# Design review: a minibinder against AP-4-A phosphorylase

The binder covers a mixed surface on AP-4-A phosphorylase from Lactobacillaceae: an exposed strand edge, a neighboring helix with both nonpolar and polar side chains, and a patch around a tryptophan and nearby loops. All structures and binding changes described here come from computer prediction, with nothing measured at the bench.

Target sequence: MPQADCIFCHLPQTSIVLENDLAVAFWDIHPVSQGHLLVIPRTHRRYFFDLSEEELLAINRLIQAGKTLIDQQYHPDGYNVGANVGLYGGQTVMHCHLHLIPRYRGDDPNPAGGIRKMLPNGQEFA

Starting binder, 94 residues: SPEESREEREKNRALTDLKRRMGMAARAGDRAAVLRIASQSKYAEEAFKQLIEEQEIAIEVGAASEAGEVRPGPGAPEILQLLLDLYAEFRRQQ

The predicted pose of the binder on its target:
Amino acid sequence: MPQADCIFCHLPQTSIVLENDLAVAFWDIHPVSQGHLLVIPRTHRRYFFDLSEEELLAINRLIQAGKTLIDQQYHPDGYNVGANVGLYGGQTVMHCHLHLIPRYRGDDPNPAGGIRKMLPNGQEFA
Amino acid sequence: SPEESREEREKNRALTDLKRRMGMAARAGDRAAVLRIASQSKYAEEAFKQLIEEQEIAIEVGAASEAGEVRPGPGAPEILQLLLDLYAEFRRQQ
């Protein structure tokens, strides 16, 4: 059910880059890299864990198609794919969204580890 | 070289910001804003070409998809036509 105060429930149709029956993809308006794409379910699902199997497949199809588009346009050297889940996972819009973040040589002098570096110290848990 | 890498990153950042602002105006149908934003940057021609290419690729990706598993966004044909018209106008003014 759409929620009146959810900006992703009311995404303008012209903002949609790619779509299918259960999901839509659009450019992040605050991109962290060139070609930063968001992919969301059409139905308001709060968390990644609330997605049905069909929704997960629909989202993945748009991630793959988004990669094709981004590869052709920007020629990135790598990607990060993921979701922030819940307040303490860093989620700020409570409509599930997956990030497809293109990466380019030189954007991180020490790229190894990727997602493993998200905590401030980047250290292994004891 | 480090200086060449820095200059390339600065251009890419400027171009990314320009495309974002022009793209948002284009999606809003605000033709005057697209041209005004473009007039403020030396990267405008490249931004037009890349925005047009983005729409063309999205349409091609959708056309290649079987059973409608992926489609271009509903505004893609209109945004593409608007950008083509404005690019032609931009070039005539140069």

In the starting model, binder helix 3 lays Q50, I57 and V61 along the target helix, while binder E54 rests on target W27. The binder loop from E69 to P74 follows target residues V17 to N20. From binder helix 1, K19 reaches target Y74 and R27 reaches target T14. Each variant is made from and compared with the current lead, initially this starting design. All edits are in the binder.

## Variant 1: K19W and A58F

K19W with A58F leaves predicted binding about the same. In helix 1, W19 keeps the lysine's hydrogen bond to target Y74 and adds packing on target W27, P31, Q34 and G35. In helix 3, F58 reaches target V17, L18, W27 and L69. However, binder V61 loses target A65 and binder V70 loses target R61, so the added bulk may simply trade one contact for another. Neither edit is kept.

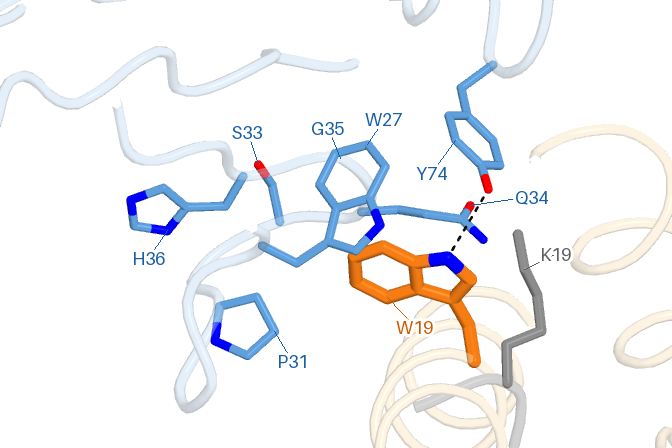
K19W near target W27, P31, Q34 and Y74, with the old side chain gray, the new one orange and target residues blue. Only one of the repeated predictions is pictured each time, with dashes for its possible hydrogen bonds; the discussion ignores those that don't recur across predictions.

## Variant 2: Q50L and R71Y

With Q50L and R71Y, predicted binding is weaker. L50 loses the backbone hydrogen bond to target Q73. R71 makes hydrogen bonds to the backbone of target E19 and N20 and a salt bridge with target D21, whereas Y71 lies against target I7 and I29, with the binder docked differently. Either edit could be responsible, and both are dropped.

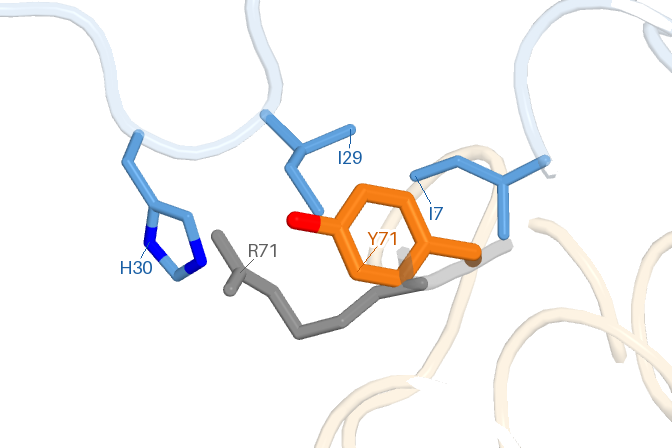
R71Y with target I7, I29 and H30, the old binder superimposed on the new pose.

## Variant 3: K19N and V70Q

K19N and V70Q together are predicted to weaken binding greatly. Binder V70 nestles among target L18, R61, L62 and A65, and binder K19 bonds to target Y74, but neither replacement holds a lasting contact. The binder shifts, and its E69 loses the salt bridge to target R61. A polar amide probably suits the valine's largely nonpolar site poorly, though V70Q is not tested alone. The current lead stands.

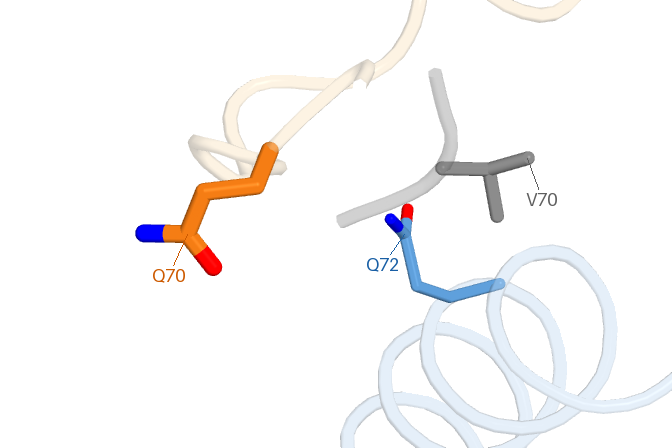
V70Q with target Q72, the old binder superimposed on the new pose.

## Variant 4: I57M

Computed binding holds about level with I57M. Methionine lies against target L69 and Q72 just as isoleucine does, apparently doing the same job with a more flexible chain. Binder E54 gains contact with target Y74, and binder V61 with target L69, without clear benefit. I57 stays.

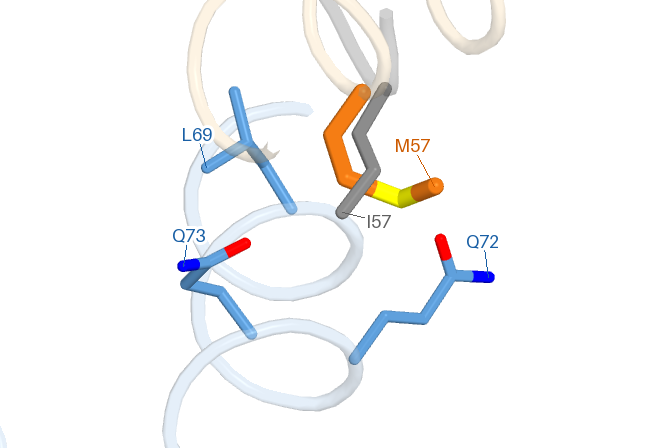
I57M beside target L69, Q72 and Q73.

## Variant 5: P72W and G73E

P72W plus G73E makes the design far less likely to bind, by the model. In the current lead, P72 only grazes the target strand, while G73 pairs backbone to backbone with target V17. The variant cannot be placed reliably. Glycine allows backbone angles that other residues resist, and proline restrains the chain, so the loop may have lost a shape it needs. Both edits are discarded.

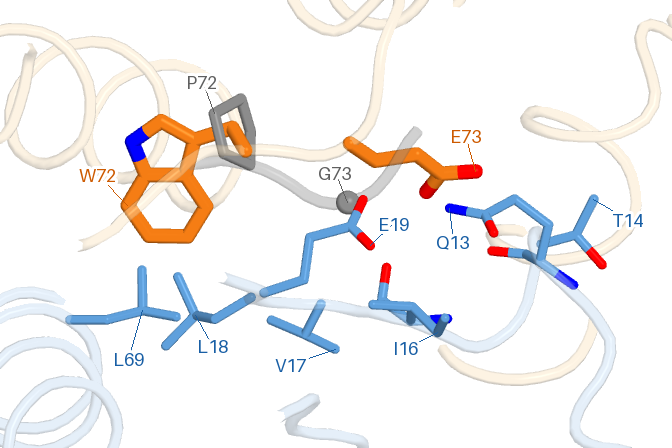
P72W and G73E with target I16, V17, L18 and E19.

## Variant 6: K19N and I57E

After K19N and I57E, the modelled interaction is essentially unchanged. N19 gives up the hydrogen bond to target Y74, while E57 still lies on target L69 and Q72, presumably through its methylene groups. Binder T16 and R20 pick up target Q34 and P31, respectively. Neither edit is kept, but tolerance of K19N here points to V70Q as the likelier problem in variant 3.

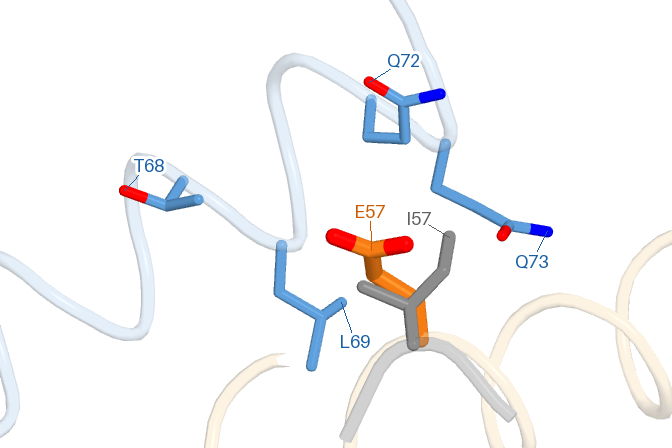
I57E beside target T68, L69, Q72 and Q73.

## Variant 7: E69Y

E69Y makes little difference to predicted binding. The tyrosine keeps this loop position's backbone hydrogen bond to target N20 and its packing on target R61, but cannot form the salt bridge. The charge pair therefore seems dispensable, or the ring makes up for it. E69 stays.

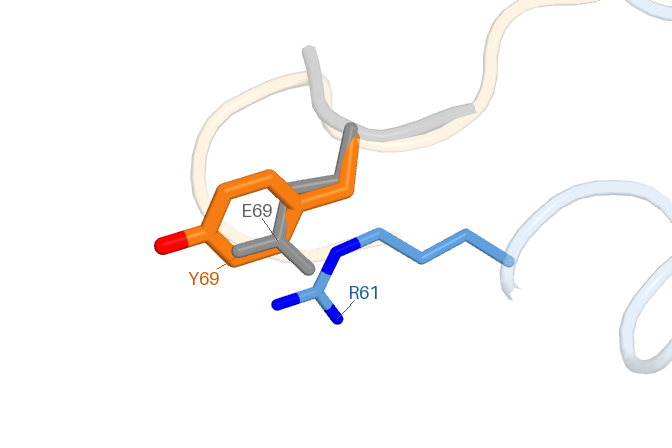
E69Y beside target R61.

## Variant 8: V61I

With V61I, predicted binding is stronger. In helix 3, valine rests on target A65 alone, whereas isoleucine also reaches target T68 and L69. The extra carbon probably fills space between the two helices while preserving a branched, nonpolar side chain. This variant becomes the current lead.

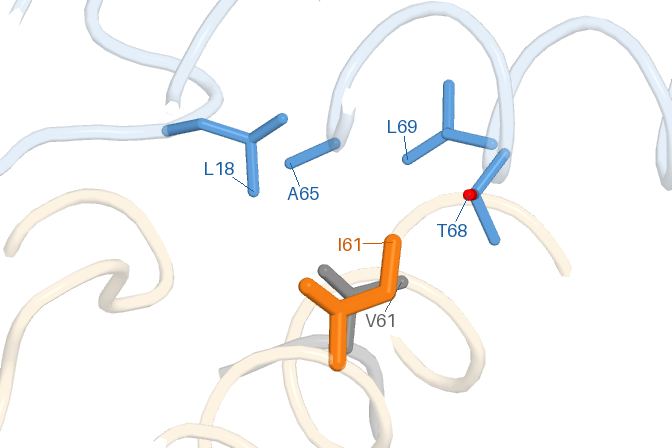
V61I with target L18, A65, T68 and L69.

## Variant 9: R71A

Computed binding goes down sharply with R71A. Alanine removes the side chain that lies along target N20 and pairs with target D21, and no dependable placement remains. It could in principle still make the backbone hydrogen bond to target E19, which suggests that the arginine side chain itself helps secure the loop, despite the nearby positive charge of target R42. R71 is retained.

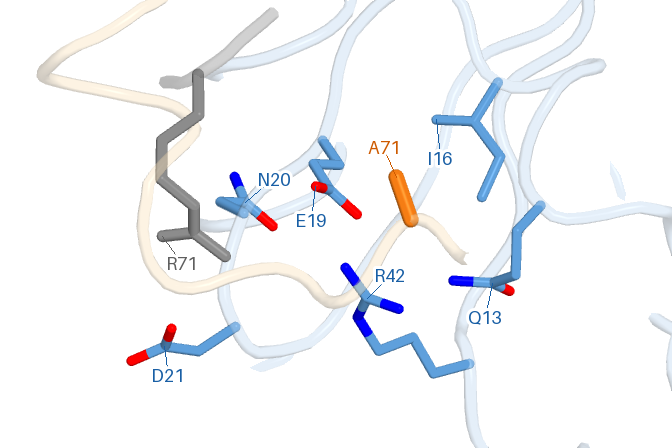
R71A overlaid on the earlier design's pose, with target E19, N20, D21 and R42.

## Variant 10: I57R

I57R leaves the design about as likely to bind, by the model. Arginine gives up the isoleucine's packing on target L69 and hydrogen-bonds to target Q73 and the backbone of target Q72. Binder T16, R20 and E53 gain contacts, while binder E54 loses a hydrogen bond to target W27. The gains and losses may cancel, and the edit is not carried forward.

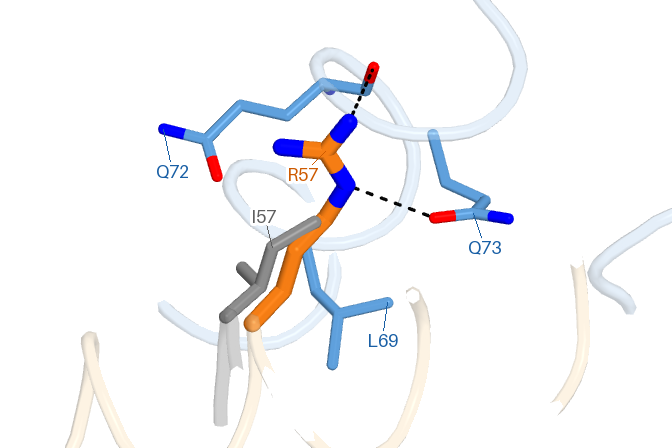
I57R beside target L69, Q72 and Q73.

## Variant 11: T16E and K19R

T16E with K19R produces no clear change in computed binding. Binder position 16 only brushes target P31 and Q34 with either side chain, and R19 reproduces the lysine's hydrogen bond to target Y74. Helix 1 thus meets the target much as before, and the current lead stands.

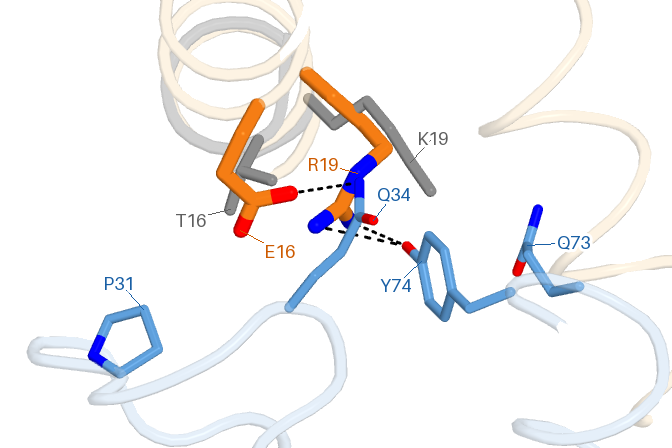
T16E and K19R with target P31, Q34, Q73 and Y74.

## Variant 12: K19M and R71P

With K19M and R71P, the modelled interaction gets much weaker. The variant has no trustworthy docked position, so its contacts cannot be read. Methionine lacks the lysine's amine for bonding to target Y74. Proline lacks both the charge that pairs with target D21 and a backbone NH for strand pairing. Given the earlier tolerance at binder position 19, R71P is the likelier cause. Neither edit is kept.

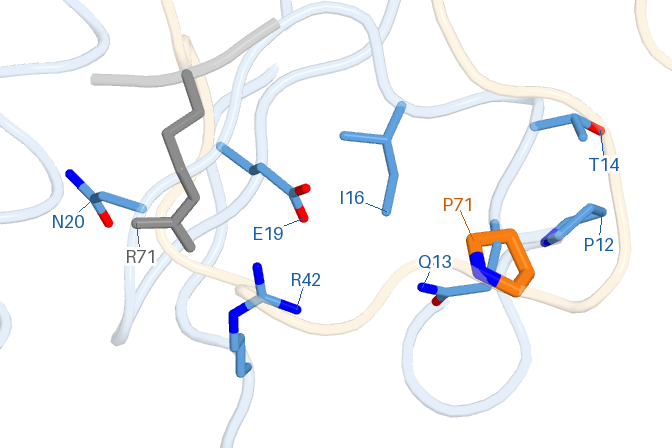
R71P overlaid on the earlier design's pose, with target I16, E19, N20 and R42.

## Variant 13: R27L

R27L is predicted to weaken binding. In the current lead, this helix 1 arginine hydrogen-bonds with target T14 and lies across target T14 and S15. Leucine keeps only the packing on T14, suggesting that a shorter, purely nonpolar side chain serves this polar patch less well. New contacts from binder E54 to target Q73 and Y74 do not compensate, and the edit is dropped.

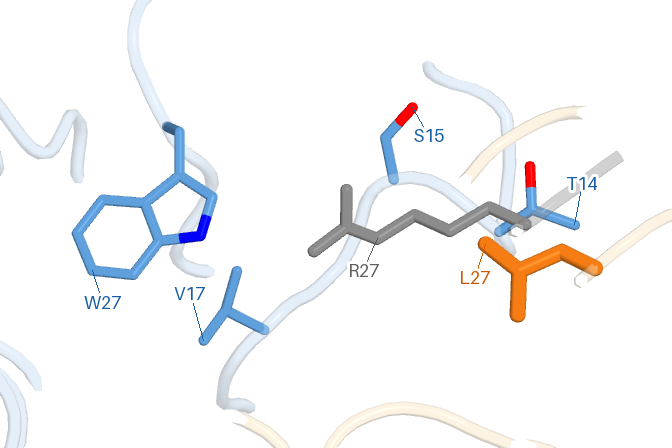
R27L with target T14, S15, V17 and W27.

## Variant 14: Q50N and E53G

With Q50N and E53G, computed binding goes up. Where Q50 makes a backbone hydrogen bond to target Q73, N50 hydrogen-bonds to that residue and also rests on target Y74. Binder position 53 has little contact before or after. Binder E54 gains a hydrogen bond to target Y74, binder I57 reaches target Q73, and binder T16 meets target P31. Smaller side chains may let helix 3 settle more snugly, but neither edit can be credited alone. Both enter the current lead.

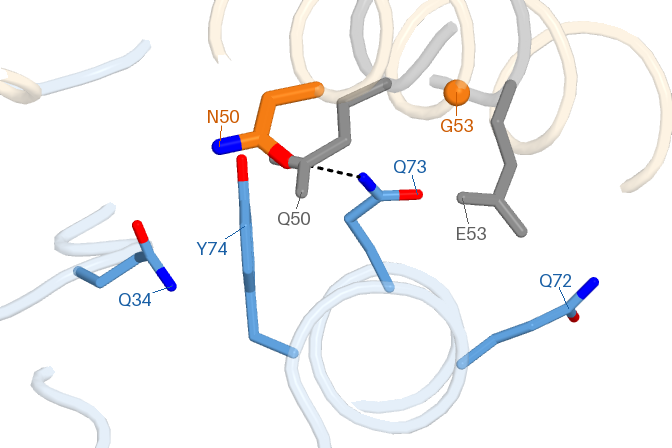
Q50N and E53G with target Q34, Q72, Q73 and Y74.

## Variant 15: E54M and R71N

E54M and R71N make the design less likely to bind, by the model. M54 still touches target W27 and adds contact with target Q73, but loses the glutamate's hydrogen bonds to target W27 and Y74. N71 keeps the backbone pairing with target E19 while losing the packing on target N20 and the salt bridge to target D21. Binder T16, N50 and I57 also shed packing contacts. Either edit could account for the result, and neither is kept.

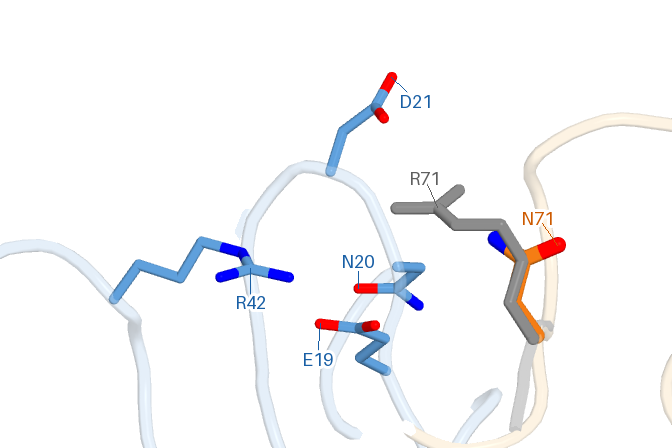
R71N with target E19, N20, D21 and R42.

## Variant 16: G53L and R71H

For G53L with R71H, predicted binding is weaker. L53 only skims target Q72 and Q73, and the contacts that binder T16, E54 and I57 gain in variant 14 disappear. H71 holds the backbone pairing with target E19 but loses target N20 and D21. That pairing alone may be insufficient, although renewed bulk at binder position 53 could also contribute. The current lead is unchanged.

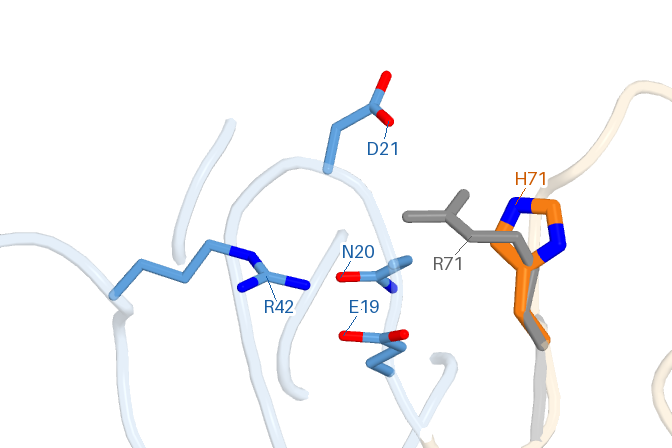
R71H with target E19, N20, D21 and R42.

## Variant 17: R27Y and G75H

With R27Y and G75H, the modelled interaction gets stronger. Y27 covers target T14 and S15 as arginine does, and makes a backbone hydrogen bond to T14 that the current lead lacks. In the loop, H75 reaches target Q13 and T14, where glycine has no stable contact. Binder T16, R20 and M24 gain packing on target Q34, P31 and I29, respectively. In exchange, binder K19, V70 and P74 lose their respective contacts with target Y74, L18 and Q13. Broader coverage may explain the gain, though the edits are not tested separately. Both are kept.

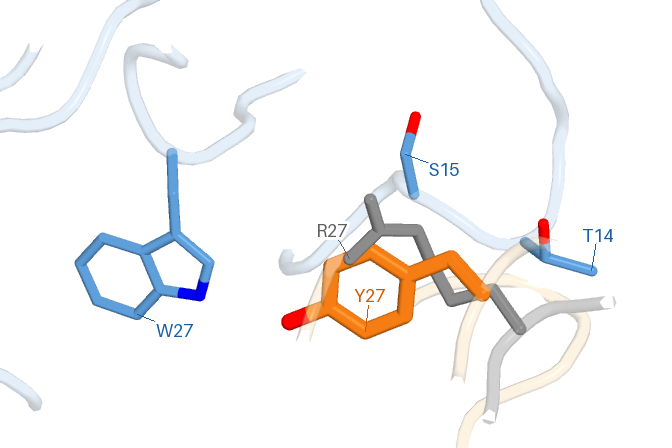
R27Y with target T14, S15 and W27.

## The resulting design: R27Y, Q50N, E53G, V61I and G75H

Variant 17 ranks highest in the series. Its predicted binding is far stronger than that of the starting design, and its interface is modelled with confidence.

Final binder: SPEESREEREKNRALTDLKRRMGMAAYAGDRAAVLRIASQSKYAEEAFKNLIGEQEIAIEIGAASEAGEVRPGPHAPEILQLLLDLYAEFRRQQ

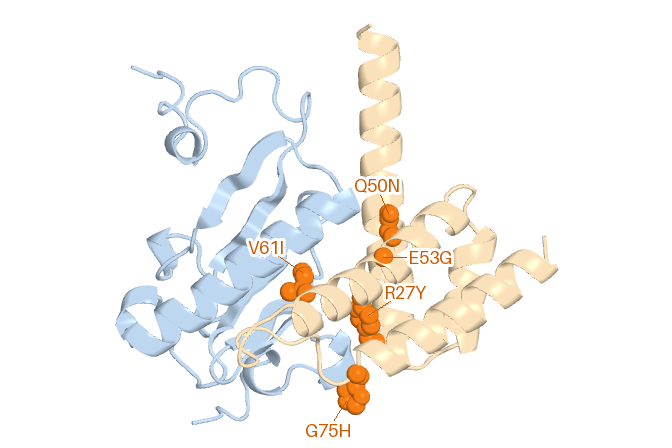
The whole final complex, with the target pale blue, the binder pale orange and side chains that differ from the start as orange spheres.

## What this target wants from a binder

The predictions favor a loop that pairs its backbone with target V17 and E19. Arginine at binder position 71, reaching target D21, has the clearest support: every variant replacing it fares worse, including the lone alanine edit. Paired edits suggest also keeping a nonpolar residue at binder position 70, against target L62 and A65, and preserving binder P72 and G73.

Along the target helix, the models prefer isoleucine to valine at binder position 61. They also favor binder N50 and G53 as a pair near target Q73 and Y74, with binder E54 hydrogen-bonding to target W27 and Y74. Around target Q13 to S15, they favor a large side chain with a polar end at binder position 27, with Y27 and H75 the best combination tried.

Binder positions 19, 57 and 69 accept quite different chemistry without predicted gain, so extra contacts alone are a poor guide. The predictions argue against removing binder R71 or placing leucine at position 27 and, less directly, against a polar residue at position 70 or larger side chains at positions 72 and 73.